Target, antibiotic biosynthesis monooxygenase from Nannocystis: MVRYTVPPEHAPQVDAAIEQLFAAVRRQQPAGIRYWYGRLADGATYVALLELDEGVDNPLLALPEARQFQAELRRYVAAPPPEPVTVLGSYRSA

Starting antibody Fv, numbered sequentially along each chain: VH: QVQLQQSGAELVRPGTSVKVSCKASGYNFTNSFMEWIKQRPGQGLEWIGVIYPSFGTINYNEKFRVKATLTADKSSSTAYMQLSSLTSDDSAVYFCARLGRGYWGQGTLVTVSA VL: DIVMTQAAPSVPVTPGESVSISCRSSKSLDNYLGPSSLFWFLQRPGQSPQVLIYRTSKRISGVPDRFSGSGSGTAFTLRISRVEAEDVGVYYCMQAVDLGRTFGSGTRLEIK

Backbone model:
């Protein structure tokens, strides 16, 4: 899990970069991941969750758009360490 | 079980090319990084580069950018490394590996001799 | 490029004692894109390297609990308690922050 806050005047640029990242993710269709990215109601705090199947490497590391996104984000915030998450439950409707 | 089986030892002349293969089994080859490492006799480990077969993404250590060419054949789950314009400095053991998962091939000895 | 420094080329140890091996990176190993970390490998004489520790402190399955990794930012340590004869070899750290990898120069563990 990743959580960070940007200066509010830069939120539109961060939103656009996330949209470009997810366009690349949808185009490449990496297997064995679940990836979610959102912005909180304050308009400036972002939360992301990446889940990998067992034995699957993080395919975002192989996307140029993910590196571009990281470079853009570094202009506005320091890179927080990803926080590990223990899954206590999950559910998905068919 | 995960296995990385490399091609056999090579004795080659300076100025030629060589291609080392690494056949993978027991895991999702297409969606895993494959990395290549050089070790000269009595020396440490040098990272050559990585390929992600699903996307065809490759990243090289700059020292090896013109020396090495990484490819992958998803249908045969085989990674390849070609070394070009060989010199005596290229004489080493070369490993394929899944570094983050701790699986290494057995190594391929390349000897460049006049 | 991130440079990995292992300042000690060799470390002597008496069997049964504990030893620590240090590794330092030229830049912080934190990143946004997922698990970044430092790895520790052991290469025994005549063998391929094997991973001991990933994500700085997590042992690979089958690695004894007398091996432990710690550290953050730019400074990292592998600790081996109750050293055994089979622990002899060269220990390498490796950074895995992004797609590029860098090995340290190695630290040879020697029995006194």
């Amino acid at each position: 899990m990743v959580r960070y806050t940007v200066p509010p005047e830069h939120a539109p640029q961060v939103d656009a970069a996330i949209e470009q990242l997810f366009a690349a993710v949808r185009r490449q269709q990496p297997a064995g991941i679940r990836y979610w990215y959102g912005r909180l109601a304050d308009g400036a705090t972002y939360v992301a969750l990446l889940e990998l199947d067992e034995g699957v490497d993080n395919p975002l590391l192989a996307l140029p758009e993910a590196r571009q996104f990281q470079a853009e984000l570094r202009r506005y915030v320091a890179a927080p360490p990803p926080e590990p998450v223990t899954v206590l439950g999950s559910y998905r409707s068919a | 079980q995960v296995q990385l089986q490399q091609s056999g030892a090579e004795l080659v002349r300076p100025g030629t090319s060589v291609k080392v293969s690494c056949k993978a089994s027991g895991y999702n080859f297409t969606n895993s990084f494959m990395e290549w490492i050089k070790q000269r006799p009595g020396q440490g480990l040098e990272w050559i580069g990585v390929i992600y077969p699903s996307f065809g993404t490759i990243n090289y250590n700059e020292k090896f950018r013109v020396k090495a060419t990484l490819t992958a054949d998803k249908s045969s789950s085989t990674a390849y490394m070609q070394l070009s314009s060989l010199t005596s400095d290229d004489s080493a053991v070369y490993f394929c590996a899944r570094l983050g998962r701790g699986y290494w091939g057995q190594g391929t000895l390349v000897t460049v001799s006049a | 490029d991130i440079v990995m420094t292992q300042a000690a080329p060799s470390v002597p140890v008496t069997p049964g004692e504990s030893v620590s091996i240090s590794c330092r990176s030229s830049k912080s190993l934190d990143n946004y894109l997922g698990p970044s970390s430092l790895f520790w490998f052991l290469q025994r004489p005549g063998q391929s390297p094997q991973v001991l520790i990933y994500r700085t402190s997590k042992r690979i399955s089958g690695v004894p609990d007398r091996f432990s990794g710690s550290g953050s930012g730019t400074a990292f340590t592998l600790r081996i308690s109750r050293v055994e004869a089979e622990d002899v070899g060269v220990y390498y750290c490796m950074q895995a922050v992004d797609l590029g990898r860098t090995f340290g120069s190695g630290t040879r563990l020697e029995i006194k």

All structures and binding effects described here are computed rather than measured.

## Round 1

The mutations are heavy Ser32→Asn/Phe55→Leu and light Pro35→Leu. Heavy Ser32 grazes target Gly55 and Asp57, heavy Phe55 covers target Gln28, Pro30, Pro59, Ala62 and Leu63, and light Pro35 skims target Asn58.

The model predicts a stronger interface, making this the running best. Heavy Asn32 hydrogen-bonds to the backbone of target Gly55 and Asp57, and heavy Asn31 and Tyr52 also bond to the Asp57 backbone. Light Leu35 reaches target Leu61. These gains probably outweigh the smaller footprint of heavy Leu55, now touching only target Pro59, and a lost bond from heavy Arg98.

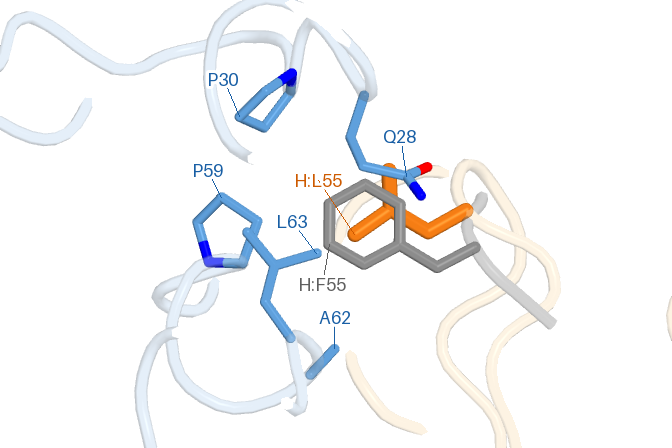
Heavy Phe55→Leu (old side chain gray, new orange) beside target Gln28, Pro30, Pro59, Ala62 and Leu63 (blue). Each close-up shows one of several predicted models, with close polar atoms joined by dashes; the text follows the consensus of the predictions, so the two can differ.

## Round 2

Heavy Asn28→Leu/Tyr52→Arg accompanies light Leu33→Gln. Heavy Asn28 brushes target Gly55 and Val56, heavy Tyr52 bonds to target Asp57 and lies against Pro59 and Ala62, and light Leu33 touches target Gln70.

Modelled binding drops sharply, and the variant is discarded. It cannot be placed reliably, but arginine may be a poor substitute for a ring on a largely nonpolar patch.

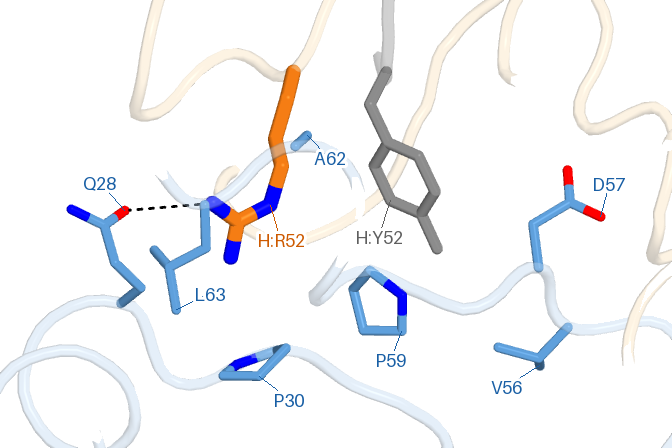
Heavy Tyr52→Arg near target Asp57, Pro59 and Ala62.

## Round 3

This round tests light Leu33→Tyr/Asp98→Pro/Leu99→Val. Light Leu33 contacts target Gln70, light Leu99 contacts target Leu61, and light Asp98 has no stable partner.

The variant is predicted to associate more readily and becomes the running best. Light Tyr33 retains target Gln70, while light Val99 meets target Arg67. Heavy Asn59 gains a hydrogen bond to that arginine, and light Tyr32 rests against target Arg74. Light Pro98 makes no steady contact but may stiffen its loop.

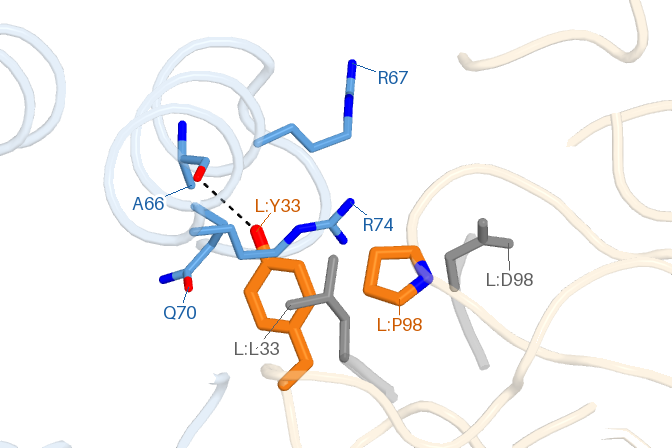
Light Leu33→Tyr/Asp98→Pro with target Ala66, Arg67, Gln70 and Arg74.

## Round 4

Heavy Asn31→Lys joins light Asn31→Pro/Ser37→Asp. Heavy Asn31 touches target Val56 and bonds backbone-to-backbone with Asp57. Light Asn31 grazes target Arg74 and Ala79, and light Ser37 has no steady contact.

The predicted interface is about as strong as before, so the running best stays. Heavy Lys31 keeps both contacts, as suits a site relying on main-chain atoms, and the light mutations remain peripheral. Light Val99 gains target Leu61 while heavy Asn59 loses its bond.

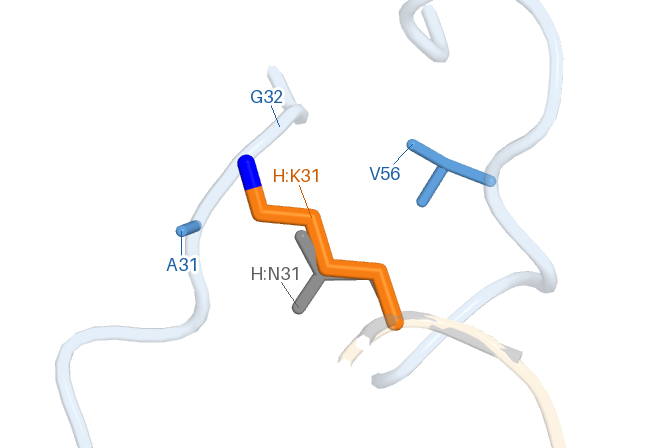
Heavy Asn31→Lys beside target Ala31, Gly32 and Val56.

## Round 5

Heavy Thr57→Leu/Asn59→Trp is paired with light Val99→Gly. Heavy Thr57 bonds to the backbone of target Ala62, while heavy Asn59 and light Val99 engage target Arg67.

Computed binding falls steeply, and the mutations are dropped. No dependable pose emerges. Replacing two small polar residues with bulky ones while stripping away the valine side chain plausibly spoils the fit.

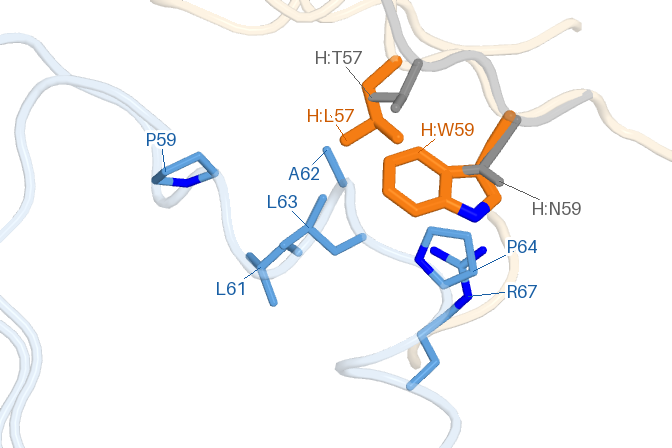
Heavy Thr57→Leu/Asn59→Trp, with the designs superimposed, near target Leu61, Ala62 and Arg67.

## Round 6

The mutations are light Asn31→Pro/Ala96→Gly/Val97→Glu. Light Asn31 skims target Arg74 and Ala79, and the other two lack steady contacts.

The variant is expected to associate more readily and takes over as the running best. Light Pro31 only brushes target Pro81, light Glu97 grazes target Leu61, and heavy Thr57 loses its hydrogen bond. These contacts do not explain the gain, which may involve loop shape.

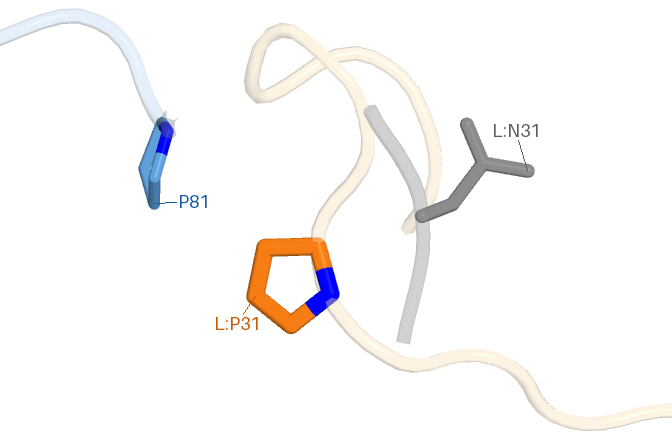
Light Asn31→Pro, with the designs superimposed, beside target Pro81.

## Round 7

Heavy Asn31→Glu/Arg101→Lys comes with light Leu35→Val. Heavy Asn31 contacts target Val56 and Asp57, heavy Arg101 forms a salt bridge with that aspartate, and light Leu35 touches target Leu61.

The modelled interface weakens, and the running best stands. Heavy Glu31 preserves its contacts, but heavy Lys101 loses the salt bridge, light Val35 falls short of the target, and heavy Asn59 loses its bond. Positive charge alone seems insufficient without arginine's reach and geometry.

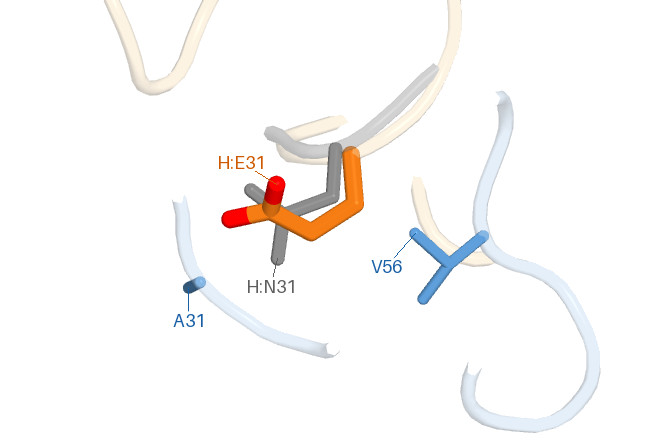
Heavy Asn31→Glu beside target Ala31 and Val56.

## Round 8

This round combines heavy Phe33→Arg with light Tyr33→Asp/Glu97→Trp. Heavy Phe33 makes a backbone hydrogen bond to target Asp57 and lies against Leu61 and Ala62. Light Tyr33 now bonds to target Gln70 and touches Arg74, while light Glu97 grazes target Leu61.

Predicted binding drops sharply, and the variant is set aside. Its placement is uncertain, but exchanging two interface rings for charges probably sacrifices important packing.

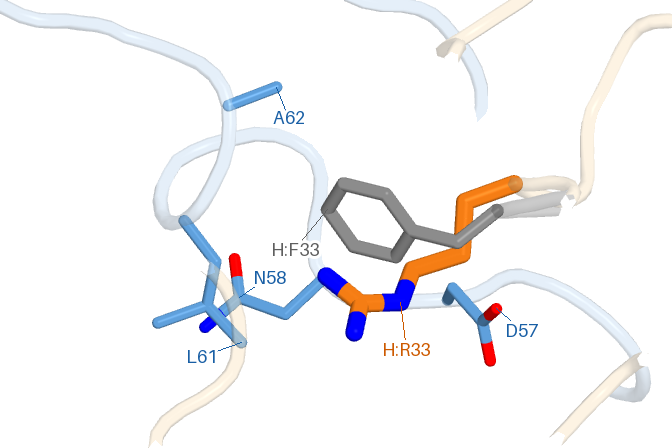
Heavy Phe33→Arg, with the designs superimposed, near target Asp57, Asn58, Leu61 and Ala62.

## Round 9

Heavy Tyr52→His/Leu55→Ile joins light Tyr33→His. Heavy Tyr52 spans target Asp57, Pro59 and Ala62, heavy Leu55 touches target Pro30 and Pro59, and light Tyr33 engages target Gln70 and Arg74.

The variant is predicted to associate less readily and is not kept. Heavy His52 retains only target Ala62, light His33 disengages, and heavy Asn31 and Asn32 lose backbone bonds. Heavy Ile55 contacts target Pro59, Ala62 and Leu63, and heavy Thr57 and Arg98 regain bonds, apparently without compensating. Histidine may be too short for these tyrosine sites.

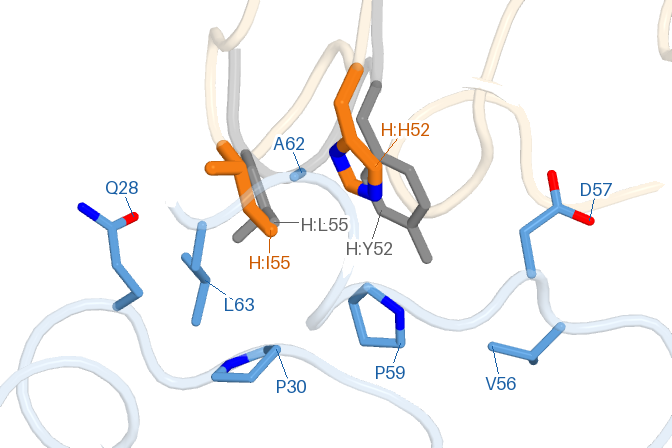
Heavy Tyr52→His/Leu55→Ile near target Pro30, Asp57, Pro59, Ala62 and Leu63.

## Round 10

Heavy Asn32→Met accompanies light Tyr32→Arg/Val99→Ile. Heavy Asn32 bonds to the backbone of target Gly55 and Asp57, light Tyr32 rests against target Arg74, and light Val99 touches target Arg67.

The model predicts a much weaker interface, leaving the running best unchanged. Heavy Met32 touches the same residues without hydrogen bonds, and light Arg32 abandons target Arg74, perhaps through charge repulsion. Light Ile99 adds target Leu61 and heavy Asn28 and Thr57 gain bonds, but this seems insufficient.

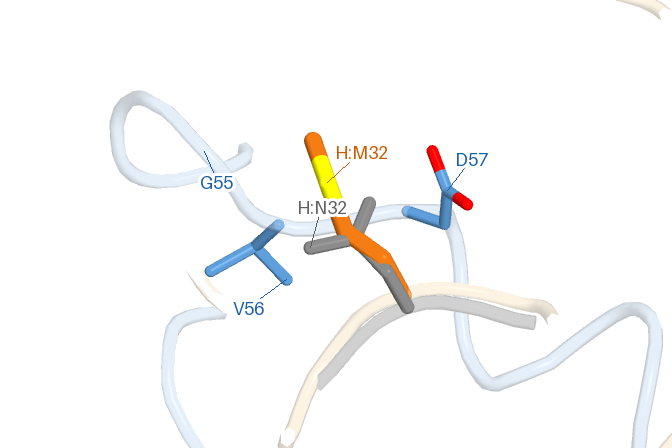
Heavy Asn32→Met beside target Gly55, Val56 and Asp57.

## Round 11

The mutations are heavy Thr57→Tyr/Arg101→Asn and light Tyr32→Phe. Heavy Thr57 skims target Ala62, heavy Arg101 pairs with target Asp57, and light Tyr32 contacts target Arg74.

Computed binding falls steeply, and the variant is discarded. Light Phe32 spreads across target Gln70, Leu73, Arg74, Ala78 and Ala79. Heavy Tyr57 takes over target Ala62 from heavy Tyr52, and heavy Asn59 loses its bond. Short, neutral heavy Asn101 cannot form the salt bridge, a likely contributor.

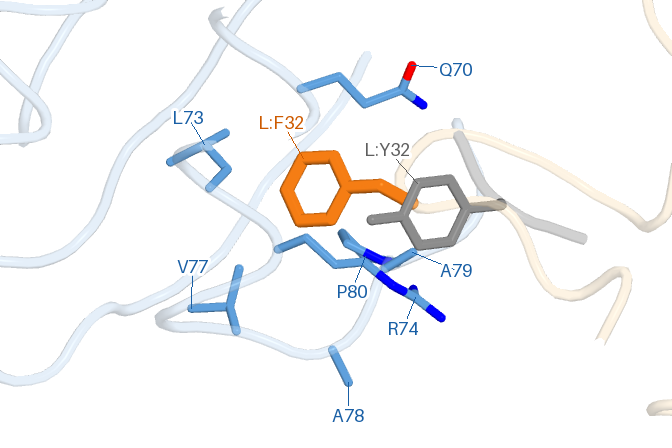
Light Tyr32→Phe near target Gln70, Leu73, Arg74, Ala78 and Ala79.

## Round 12

Heavy Tyr52→Met is paired with light Tyr33→Phe/Val99→Glu. The heavy and light tyrosines hydrogen-bond to target Asp57 and Gln70, respectively, and light Val99 touches target Arg67.

The variant is expected to associate far less readily and is dropped. No reliable pose is found. Removing both hydroxyls may cost more than a glutamate near target Arg67 could recover.

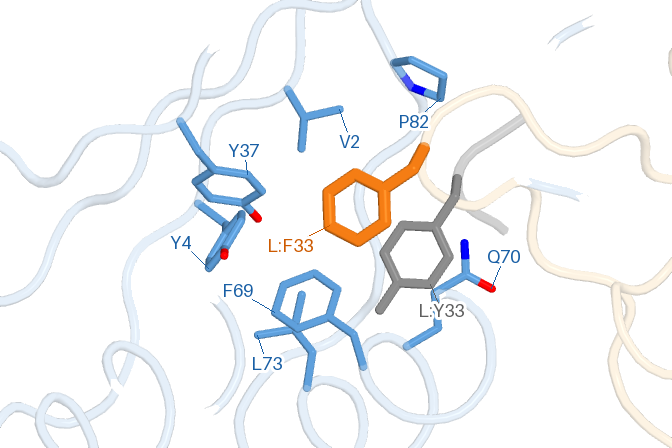
Light Tyr33→Phe near target Phe69, Gln70, Leu73 and Pro82.

## Round 13

This round tests light Pro31→Asn/Tyr32→Phe/Tyr33→Leu. Light Pro31 brushes target Pro81, both tyrosines touch target Arg74, and light Tyr33 also bonds to target Gln70.

The modelled interface weakens, so the running best stays. Light Phe32 shifts to target Gln70, Leu73, Ala79 and Pro80, while light Asn31 and Leu33 make only glancing contacts. Losing the hydrogen bond and the packing against target Arg74 probably matters.

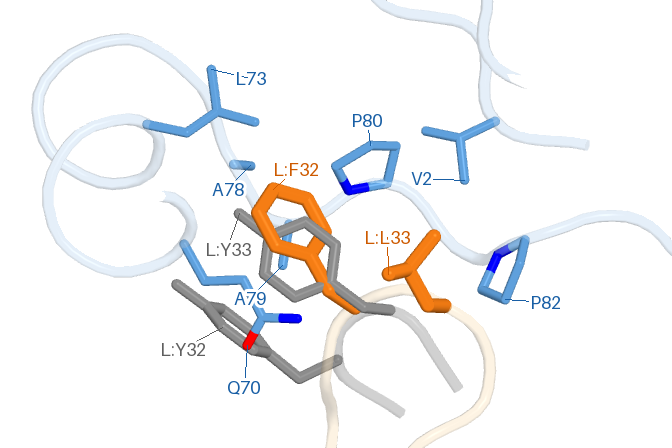
Light Tyr32→Phe/Tyr33→Leu near target Gln70, Leu73, Ala79, Pro80 and Pro82.

## Round 14

Heavy Phe33→Gln joins light Tyr32→Phe/Val99→Phe. Heavy Phe33 contacts target Asp57, Leu61 and Ala62, light Tyr32 meets target Arg74, and light Val99 meets target Arg67.

Predicted binding drops sharply, and the mutations are not kept. The pose is unresolved. Glutamine may cover the nonpolar patch poorly, and a ring at light position 99 may crowd it.

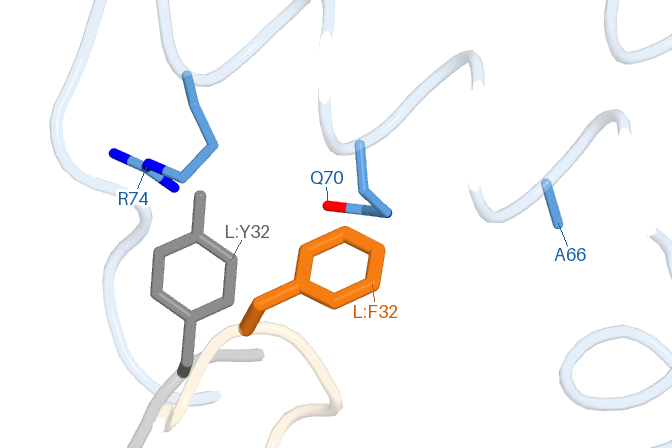
Light Tyr32→Phe, with the designs superimposed, near target Ala66, Gln70 and Arg74.

## Round 15

Heavy Phe33→Val/Tyr52→Gln comes with light Leu35→Ile. Together the heavy rings cover target Asp57, Pro59, Leu61 and Ala62, and light Leu35 also touches target Leu61.

The variant is predicted to associate far less readily and is set aside. The pose shifts, with heavy Leu55 and Thr57 meeting target Gln28, and heavy Asn31 and Asn32 losing backbone bonds. Heavy Val33 keeps only target Asp57, heavy Gln52 makes faint contact, and light Ile35 leaves target Leu61. The rings probably help hold the antibody in register.

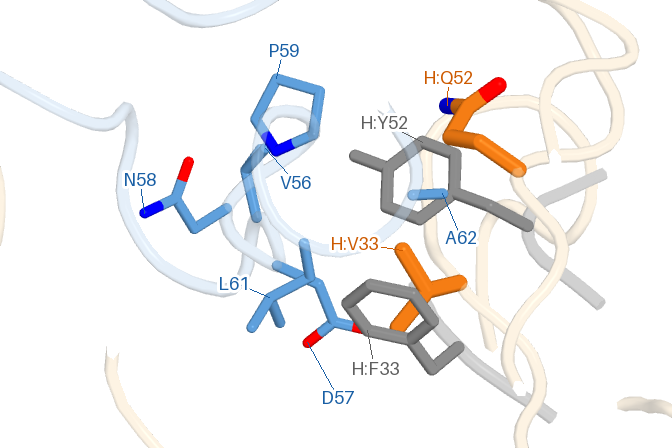
Heavy Phe33→Val/Tyr52→Gln near target Asp57, Pro59, Leu61 and Ala62.

## Round 16

Heavy Arg101→Ser accompanies light Tyr32→Phe/Val99→Leu. The original residues engage target Asp57, Arg74 and Arg67, respectively.

The model predicts a weaker interface, and the running best stands. Heavy Ser101 disengages, light Phe32 moves off target Arg74 toward Leu73 and Pro80, and light Leu99 keeps target Arg67. Heavy Thr57 gains a bond as heavy Asn59 loses one. The missing salt bridge is again a likely cause.

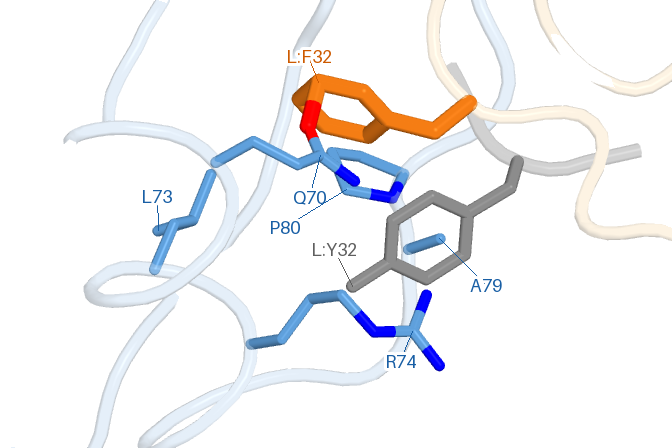
Light Tyr32→Phe with target Gln70, Leu73, Arg74, Ala79 and Pro80.

## Overall best design

The best design comes from round 6 and carries heavy Ser32→Asn/Phe55→Leu and light Asn31→Pro/Leu33→Tyr/Pro35→Leu/Ala96→Gly/Val97→Glu/Asp98→Pro/Leu99→Val. It is predicted to bind far better than the starting antibody, with moderate confidence in its interface.

Its sequence: VH: QVQLQQSGAELVRPGTSVKVSCKASGYNFTNNFMEWIKQRPGQGLEWIGVIYPSLGTINYNEKFRVKATLTADKSSSTAYMQLSSLTSDDSAVYFCARLGRGYWGQGTLVTVSA VL: DIVMTQAAPSVPVTPGESVSISCRSSKSLDPYYGLSSLFWFLQRPGQSPQVLIYRTSKRISGVPDRFSGSGSGTAFTLRISRVEAEDVGVYYCMQGEPVGRTFGSGTRLEIK

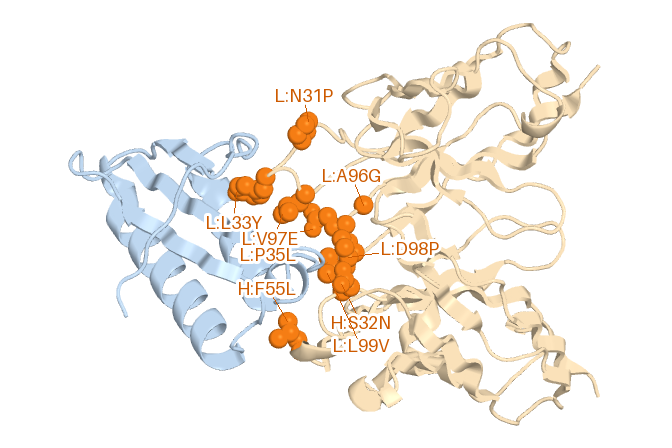
The whole final complex, with the target pale blue, the binder pale orange and side chains differing from the start as orange spheres.

## What the predictions favor

Because mutations came in groups, individual preferences remain inferences. The predictions favor anchoring the target's Gly55–Asp57 loop, with asparagine at heavy 32 bonding to its backbone and arginine at heavy 101 pairing with Asp57. Heavy 31 bonds through its main chain and appears more tolerant.

The neighboring target patch of Pro59, Leu61 and Ala62 suits rings and nonpolar side chains: heavy Phe33, Tyr52 and Leu55, and light Leu35 and Pro98. Along the target helix, the predictions favor tyrosines at light 32 and 33 against Arg74, the latter also bonding to Gln70. Compact light Val99 and polar heavy Asn59 meet target Arg67.

The changes to avoid are replacing these rings with charged or smaller residues, removing the tyrosine hydroxyls, shortening heavy Arg101 or light Leu35, and adding bulk at heavy 57 or 59. Each appears only in variants predicted to bind worse, even when new contacts form.